Substitutions in a minibinder against an AIG2-like protein

The target was a gamma-glutamylcyclotransferase AIG2-like domain-containing protein from Paenibacillaceae.

Target sequence: MPAWRRSGSGRSSWDDSNRFGSGWCLGCRAEVHMSRVQEQIWLFVYGSLQPGERNYGAVSGWVQEAVPGIVRGRLVDAANGAYPALVRVPREYDIELNEAKTQGWWLRIDRDGLESADRLEEFSGVEELNDYERIWTVDLQDLSQAGWIYVWPNERGCPYLHSTKWPPS

Starting binder sequence: QLSPEEKLETFFDLVDLLNEFGKEVAKNPNEEGAERMKRMIDEAGLTEVMKEVSSRNLDQILREGEIQRARQQ

Backbone model:
């Protein structure tokens, strides 16, 4: 993978020479806010948040890059065809691992984009209240590609899809 | 040398460990947590795999845990 995607980590030094920094007023709050906007986050989407699907608008304003990808997990039909959920296959079922893969898209977004997706997927960080869980994972074909994904802890009684992508077609 | 499949499985062992650590950070801040995580990675035999994972990925997991803890407070 190109190293240019990882080049931002070396800029942690403070600037001791800046004696005439912005005056202590509302502008200082703007500078803190701007530093958060530069955060680069990858989110894997495989259902209604995909480019061209009905909920893409919930994140599209923050998407800077979209790349096809594939992750570990199987799809279930969570809502009679309306949207899927990805279920991570438990490790004790290793025989299914070669068959448990899902095609989708890696979206490069910022924190605001991720917060918008969290609201749609009802992820709050409180395990008992989450509809989808958000976990970190890697691409099956490019291990340097990693980021966040929304999953279910189990199939919740829903039928598995026979396709590695959604919508099936 | 590990086969491609064995390497992938080892990567997912690390993925699982990092997700568990992120949940721990979200519940209970611990400044020793990073050192504990490095020790757990080494004891599990995952140090070489960890060298292939960008440090940015670990930073994102730690950052996320801190954000989620702040949301719960």
């Amino acid at each position: 993978m190109p190293a240019w995607r990882r080049s931002g980590s070396g800029r942690s030094s403070w600037d001791d020479s800046n004696r005439f920094g912005s005056g202590w007023c509302l502008g200082c709050r703007a500078e803190v806010h701007m530093s958060r906007v530069q955060e680069q986050i990858w989110l894997f989407v495989y259902g209604s948040l995909q480019p061209g699907e009905r909920n893409y608008g919930a994140v599209s304003g923050w998407v800077q890059e979209a790349v096809p990808g594939i992750v570990r997990g199987r799809l279930v039909d969570a809502a009679n065809g309306a949207y899927p959920a990805l279920v991570r296959v438990p490790r004790e079922y290793d025989i299914e691992l070669n068959e448990a893969k899902t095609q989708g898209w890696w979206l490069r977004i910022d924190r605001d984009g991720l917060e918008s997706a969290d609201r749609l997927e009802e992820f709050s960080g409180v395990e008992e209240l989450n509809d989808y869980e958000r976990i970190w994972t890697v691409d099956l074909q490019d291990l340097s590609q990693a980021g966040w994904i929304y999953v279910w802890p189990n199939e919740r009684g829903c039928p598995y899809l026979h396709s590695t992508k959604w919508p099936p077609s | 040398q590990l086969s491609p499949e064995e390497k992938l499985e080892t990567f997912f062992d690390l993925v699982d460990l990092l997700n568990e650590f992120g949940k721990e950070v979200a519940k209970n801040p611990n400044e020793e947590g990073a050192e504990r995580m490095k020790r757990m990675i080494d004891e599990a035999g995952l140090t070489e795999v960890m060298k292939e994972v960008s440090s940015r990925n670990l930073d994102q997991i730690l950052r996320e845990g801190e954000i989620q803890r702040a949301r719960q407070q």

All structures and binding effects described here were predicted by computation, and none were measured.

1. Lys27Leu + Asn57Ser lowered predicted affinity relative to the starting binder, the first working design. Binder Lys27, in helix 1, had made no lasting target contact, while Asn57, in helix 3, had rested against target Trp136. The candidate could not be placed reliably on the target, and neither substitution could be singled out as the cause.

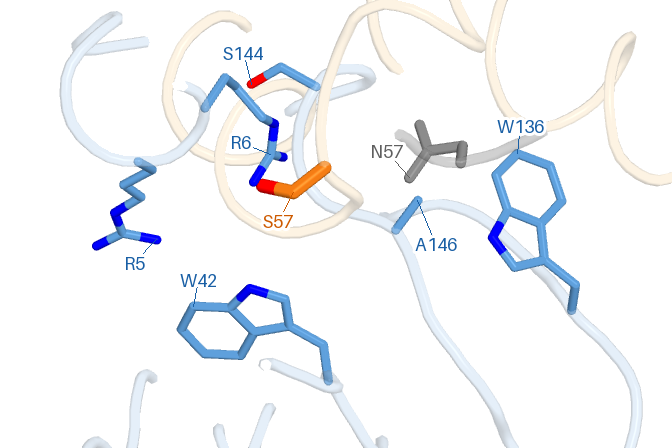
Asn57Ser is overlaid on the earlier pose near target Trp136 and Ala146, with the old side chain gray, the new one orange and target residues blue. Throughout, dashed lines are the polar contacts of just the one model drawn; the discussion ignores those that don't recur across predictions.

2. With Ser54Gly + Arg56Glu + Ile61Val, computed binding went down sharply. In binder helix 3, Ser54 had lacked a steady partner, Arg56 had grazed target Gln40, and Ile61 had lain against target Trp136 and Trp148. The candidate combined added flexibility, a charge reversal and a shorter hydrophobic side chain, but without a dependable pose their effects could not be separated.

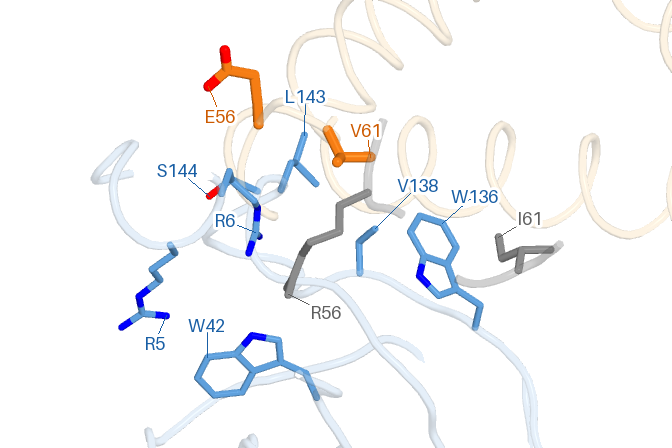
Arg56Glu and Ile61Val are overlaid on the earlier pose, with target Arg5, Arg6, Trp42 and Trp136.

3. Ala34Pro was predicted to be very harmful. Binder Ala34, in helix 2, had no persistent contact with the target, and the candidate's binding position was uncertain. Proline restricts the backbone and removes its amide hydrogen, so an indirect effect was possible, but the contacts offered no explanation.

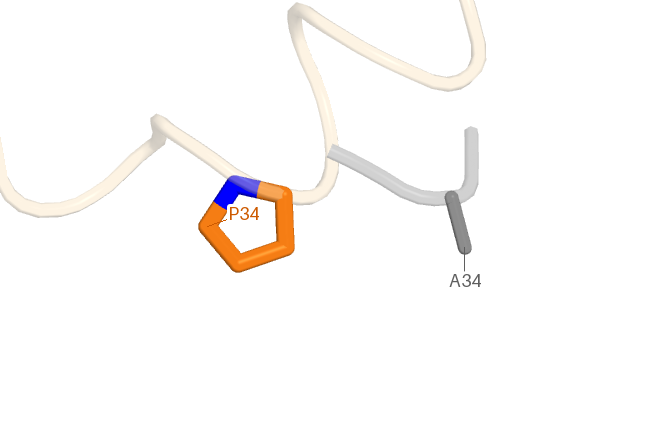
Ala34Pro is overlaid on the earlier pose, with no target residue close enough to draw.

4. Glu64Met gave a far lower predicted affinity. Glu64, in binder helix 3, had formed salt bridges with target Arg111 and Arg134 while packing against Trp148. Methionine offers a nonpolar surface but cannot balance arginine's positive charge. No reliable pose emerged, and since this substitution was made alone, it suggested that the carboxylate helped anchor the binder.

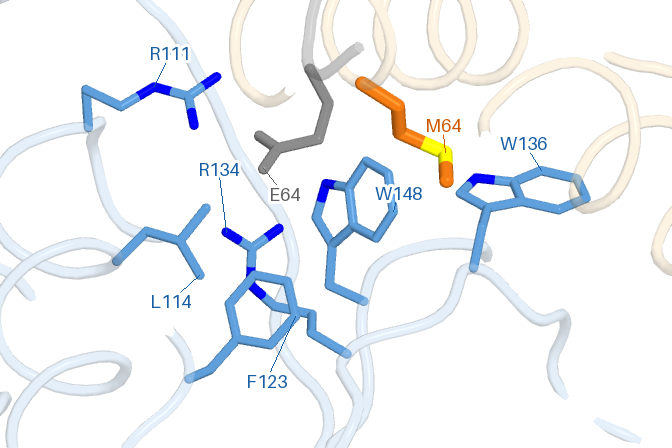
Glu64Met is overlaid on the earlier pose among target Arg111, Arg134 and Trp148.

5. Asp13Gln + Arg56Gln was greatly inferior by the score. Asp13, in binder helix 1, had paired with target Arg91, whereas Arg56 had only brushed target Gln40. Neutral glutamine cannot form a salt bridge, which made position 13 a plausible source of the loss. However, the candidate's placement was uncertain and neither change was tested alone.

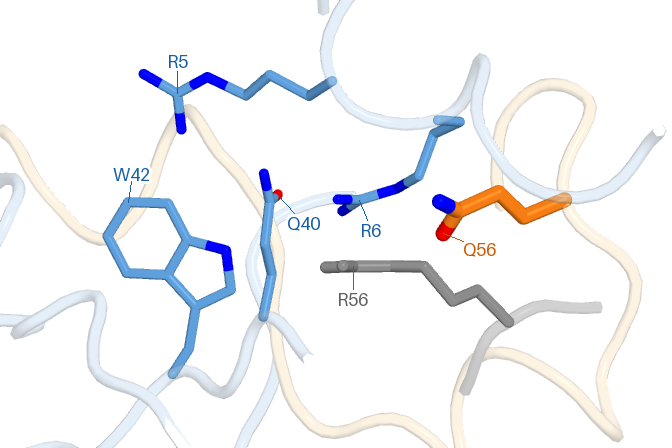
Arg56Gln is overlaid on the earlier pose near target Gln40 and Trp42.

6. For Asn19Val + Arg71Leu, computed binding fell steeply. Asn19, in binder helix 1, had packed against target Ile135 and Trp136 and hydrogen-bonded to the backbone of Trp136. Arg71, in helix 3, had paired with target Asp118, though it also lay near the like-charged Arg134. Hydrocarbon side chains can supply neither the hydrogen bond nor the salt bridge, and either loss may have contributed. No trustworthy pose was obtained.

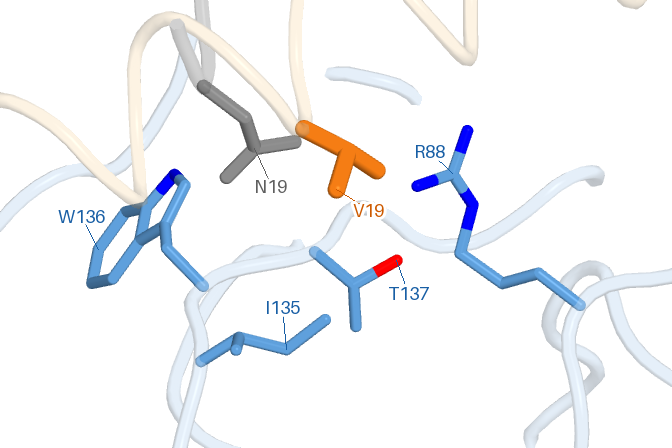
Asn19Val is shown with target Ile135, Trp136 and Thr137.

7. Phe11His + Val53Tyr raised predicted affinity and became the working design. In binder helix 1, histidine kept phenylalanine's contact with target Leu143, using a smaller, more polar ring. In helix 3, Val53 had packed against target Trp136, whereas tyrosine only skimmed Trp136 and Val138. Binder Gln60 gained packing on Trp136 as Leu18 lost it. These exchanges did not clearly explain the gain or show which substitution produced it.

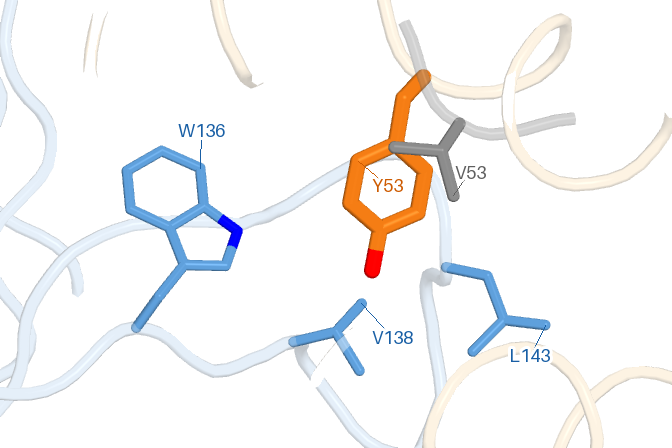
Val53Tyr is shown beside target Trp136, Val138 and Leu143.

8. Glu9Val + Glu64Gln + Gln68Leu was predicted to be strongly harmful. In the working design, binder Glu9 had paired with target Arg91, Glu64 with target Arg111 and Arg134, and Gln68 had rested on target Phe123. The candidate had no well-defined pose. Glutamine preserves glutamate's shape without its charge, so the result agreed with a need for an acid at position 64, although the other substitutions could have contributed.

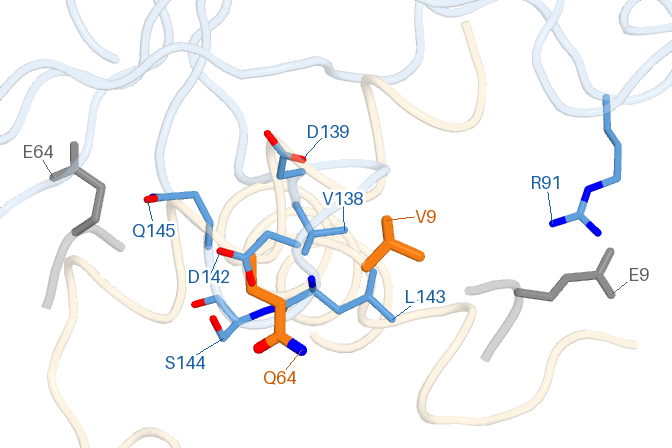
Glu64Gln and Glu9Val are overlaid on the earlier pose, with target Arg91, Val138 and Asp139.

9. After His11Trp + Phe12Trp, predicted affinity was much lower. In binder helix 1, His11 had touched target Leu143, and Phe12 had sat against target Arg72, Val138 and Leu140. Adjacent indole rings may have been too bulky for this surface, but the complex was modelled too uncertainly to confirm crowding.

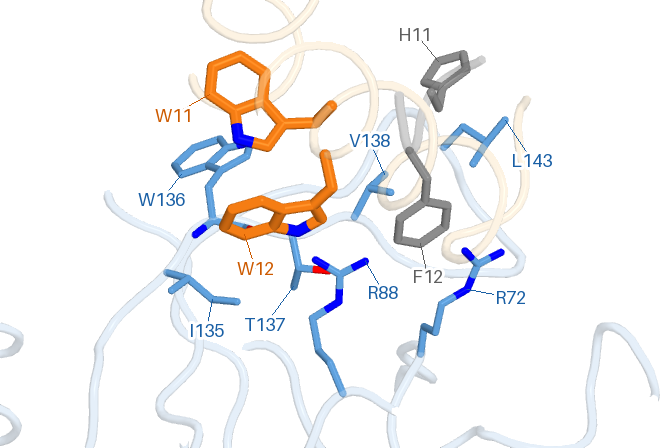
Phe12Trp and His11Trp are overlaid on the earlier pose near target Arg72, Val138 and Leu143.

10. Asn57Ser, now alone, was predicted to be harmless, scoring about level with the working design. Serine still packed against target Trp136, and in a shifted pose binder Asn19 picked up contact with target Ile135. The asparagine amide therefore appeared dispensable in this background. With no advantage, the substitution was not kept.

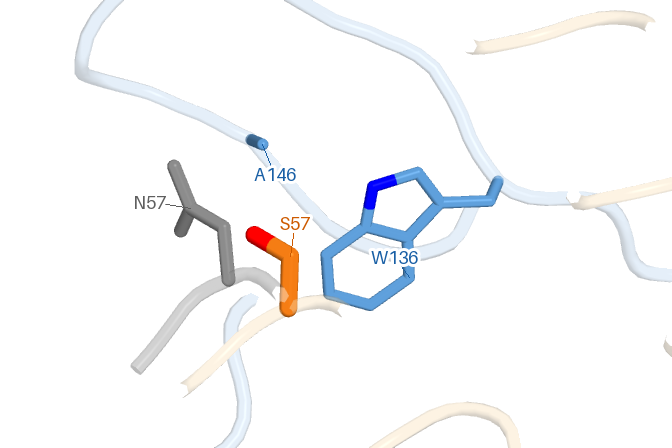
Asn57Ser is shown next to target Trp136 and Ala146.

11. Glu5Ile + Ile61Phe sent computed binding far down. Glu5, early in binder helix 1, had no stable target partner, while Ile61 had fitted against target Trp136 and Trp148. A rigid phenyl ring may have needed more room than those tryptophans allowed. This remained an inference, because the pose was unreliable and both positions had changed.

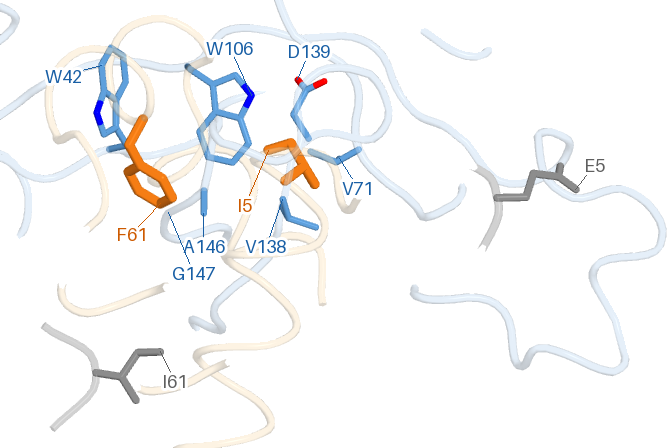
Ile61Phe and Glu5Ile are overlaid on the earlier pose, with target Trp42, Val138 and Ala146.

12. Phe12Leu + Ser54Gly was superior by the score and became the working design. Binder Phe12 had contacted target Arg72, Val138 and Leu140; the smaller leucine lay against Arg91 instead. Position 54 stayed free of steady contacts. As the pose shifted, binder Val15 gained packing on target Thr137 and Gln60 lost contact with target Ile41. Reduced bulk at position 12 may have let helix 1 settle differently, though the glycine's contribution was unknown.

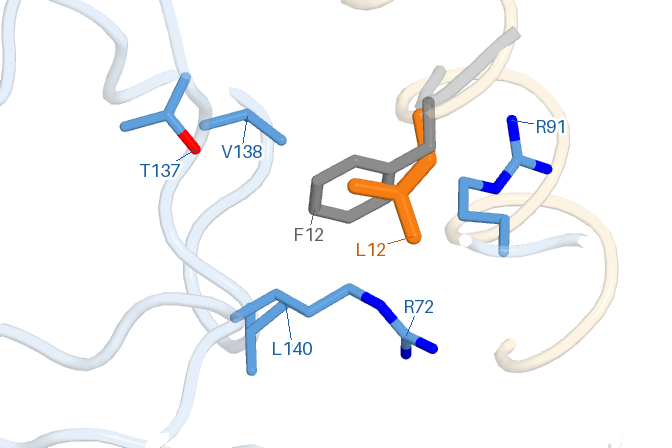
Phe12Leu is shown with target Arg72, Arg91, Val138 and Leu140.

13. With Ala34Pro + Asp59Glu + Gln60Met, computed binding went up, and all were carried forward. Pro34 lightly touched target Trp14, while position 59 still had no lasting partner. In helix 3, Met60 gave up glutamine's hydrogen bond to the backbone of target Gln40 but kept packing on Trp136, a suitable neighbor for its nonpolar chain.

The pose moved: binder Glu9 exchanged a backbone hydrogen bond with target Arg91 for a salt bridge with Arg72, and Leu12 moved from Arg91 to Val138. Binder Lys38 reached target Trp14, and Val15 left target Thr137. Proline, very harmful in the starting model, was evidently tolerated in this combination.

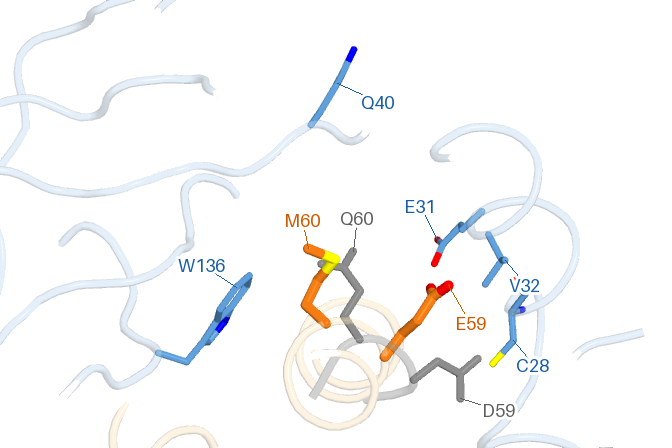
Gln60Met and Asp59Glu are shown near target Gln40 and Trp136, with the old binder overlaid on the new pose.

14. Leu12Arg + Asn30Glu + Met37Glu reduced predicted affinity greatly. Binder Leu12 had packed on target Val138; arginine instead lay against target Arg72 and near Arg91, both positively charged. Glu37, in helix 2, lost methionine's contact with target Trp24, and loop position 30 remained unengaged. In the altered pose, binder Arg71 gained packing on target Glu115, but the Glu9 salt bridge and the Lys38 contact disappeared. Charge repulsion and lost hydrophobic packing were both plausible causes.

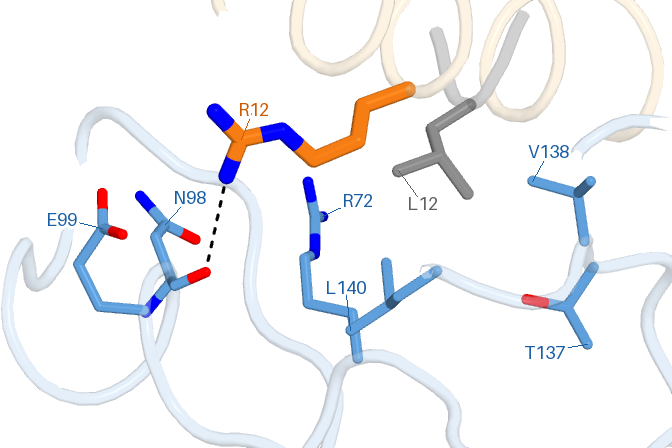
Leu12Arg is shown with target Arg72, Val138 and Leu140.

15. Ile61Val by itself was predicted to be helpful and entered the working design. Valine, shorter by a methylene group, preserved isoleucine's packing against target Trp136. The pose shifted, and binder Leu12 and Lys38 lost their respective contacts with target Val138 and Trp14. A smaller side chain may have eased the fit of helix 3, but no new contact accounted for the gain. The same substitution had been part of the much poorer candidate 2, so that group's result had been no guide to its effect here.

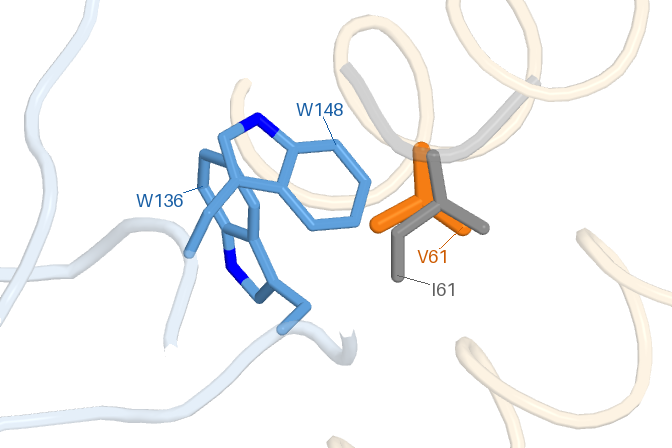
Ile61Val is shown against target Trp136 and Trp148.

16. The reversion Met60Gln made predicted affinity far lower. Glutamine still packed on target Trp136 and regained the hydrogen bond to the backbone of Gln40. The shifted pose even separated binder Arg71 from the like-charged target Arg111. These apparently favorable changes did not explain the loss. Methionine probably suited the indole surface better than a polar amide did, which suggested that it had contributed to the gain in candidate 13.

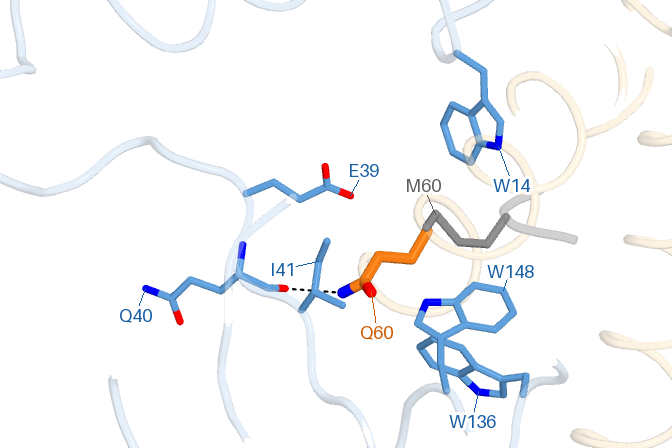
Met60Gln is shown with target Gln40, Ile41 and Trp136.

17. Asn57Gln left computed binding essentially unchanged. The longer binder side chain kept its packing on target Trp136, added a hydrogen bond to it and reached target Ala146 as the pose adjusted. The extra contacts brought no clear benefit, perhaps because ordering a longer polar chain carries a cost. Asn57 was retained.

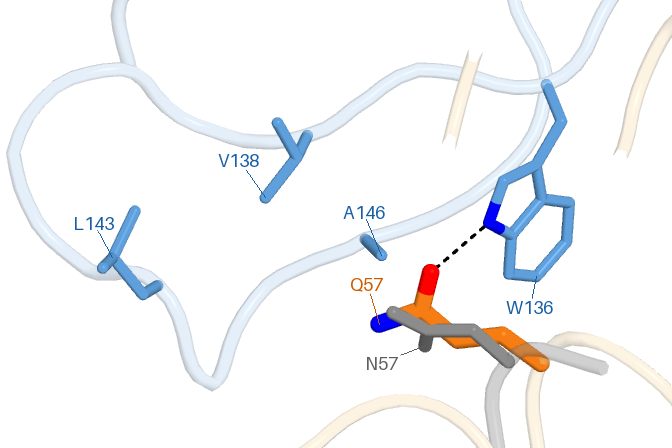
Asn57Gln is shown with target Trp136, Val138 and Ala146.

The best design overall was candidate 15, carrying Phe11His + Phe12Leu + Ala34Pro + Val53Tyr + Ser54Gly + Asp59Glu + Gln60Met + Ile61Val. It was far superior to the starting binder by the score, and its interface was predicted with confidence.

Final binder sequence: QLSPEEKLETHLDLVDLLNEFGKEVAKNPNEEGPERMKRMIDEAGLTEVMKEYGSRNLEMVLREGEIQRARQQ

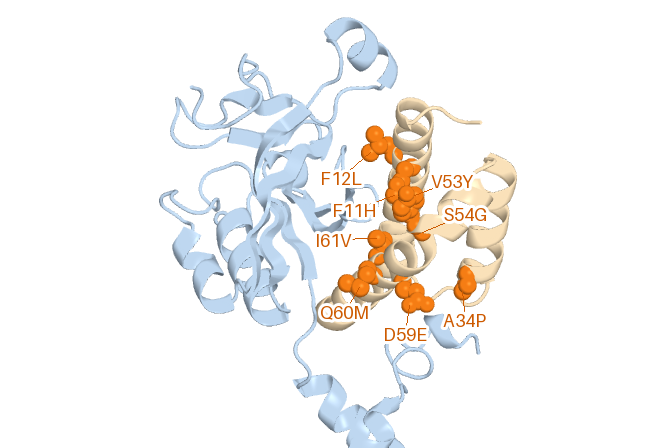
The final complex is shown with the target pale blue, the binder pale orange and side chains that differ from the start as orange spheres.

The predictions favored a binder whose first and third helices gathered around Trp136 on a target strand. Binder Val15, Asn19, Asn57, Met60 and Val61 all packed against it, with Asn19 also hydrogen-bonding to its backbone. In the later designs, single substitutions supported methionine over glutamine at position 60 and valine over isoleucine at 61, while position 57 accepted serine or glutamine. Nearby, binder Leu8 covered target Leu140, and His11 and Tyr53 met target Leu143.

Around this core, the models favored complementary charges. The best-supported need was an acid at binder position 64, facing target Arg111 and Arg134. Binder Asp13 and Asp16 paired with target Arg91 and Arg88, and binder Arg63 and Arg71 with target Glu39 and Glu115, although these pairs were not tested individually.

The predictions argued most directly against neutralizing Glu64 or returning Met60 to glutamine. With less certainty, since the changes came in groups, they also disfavored tryptophans at positions 11 and 12, phenylalanine at 61, arginine at 12 beside the target's own arginines, and the loss of the polar groups at 13, 19 and 71.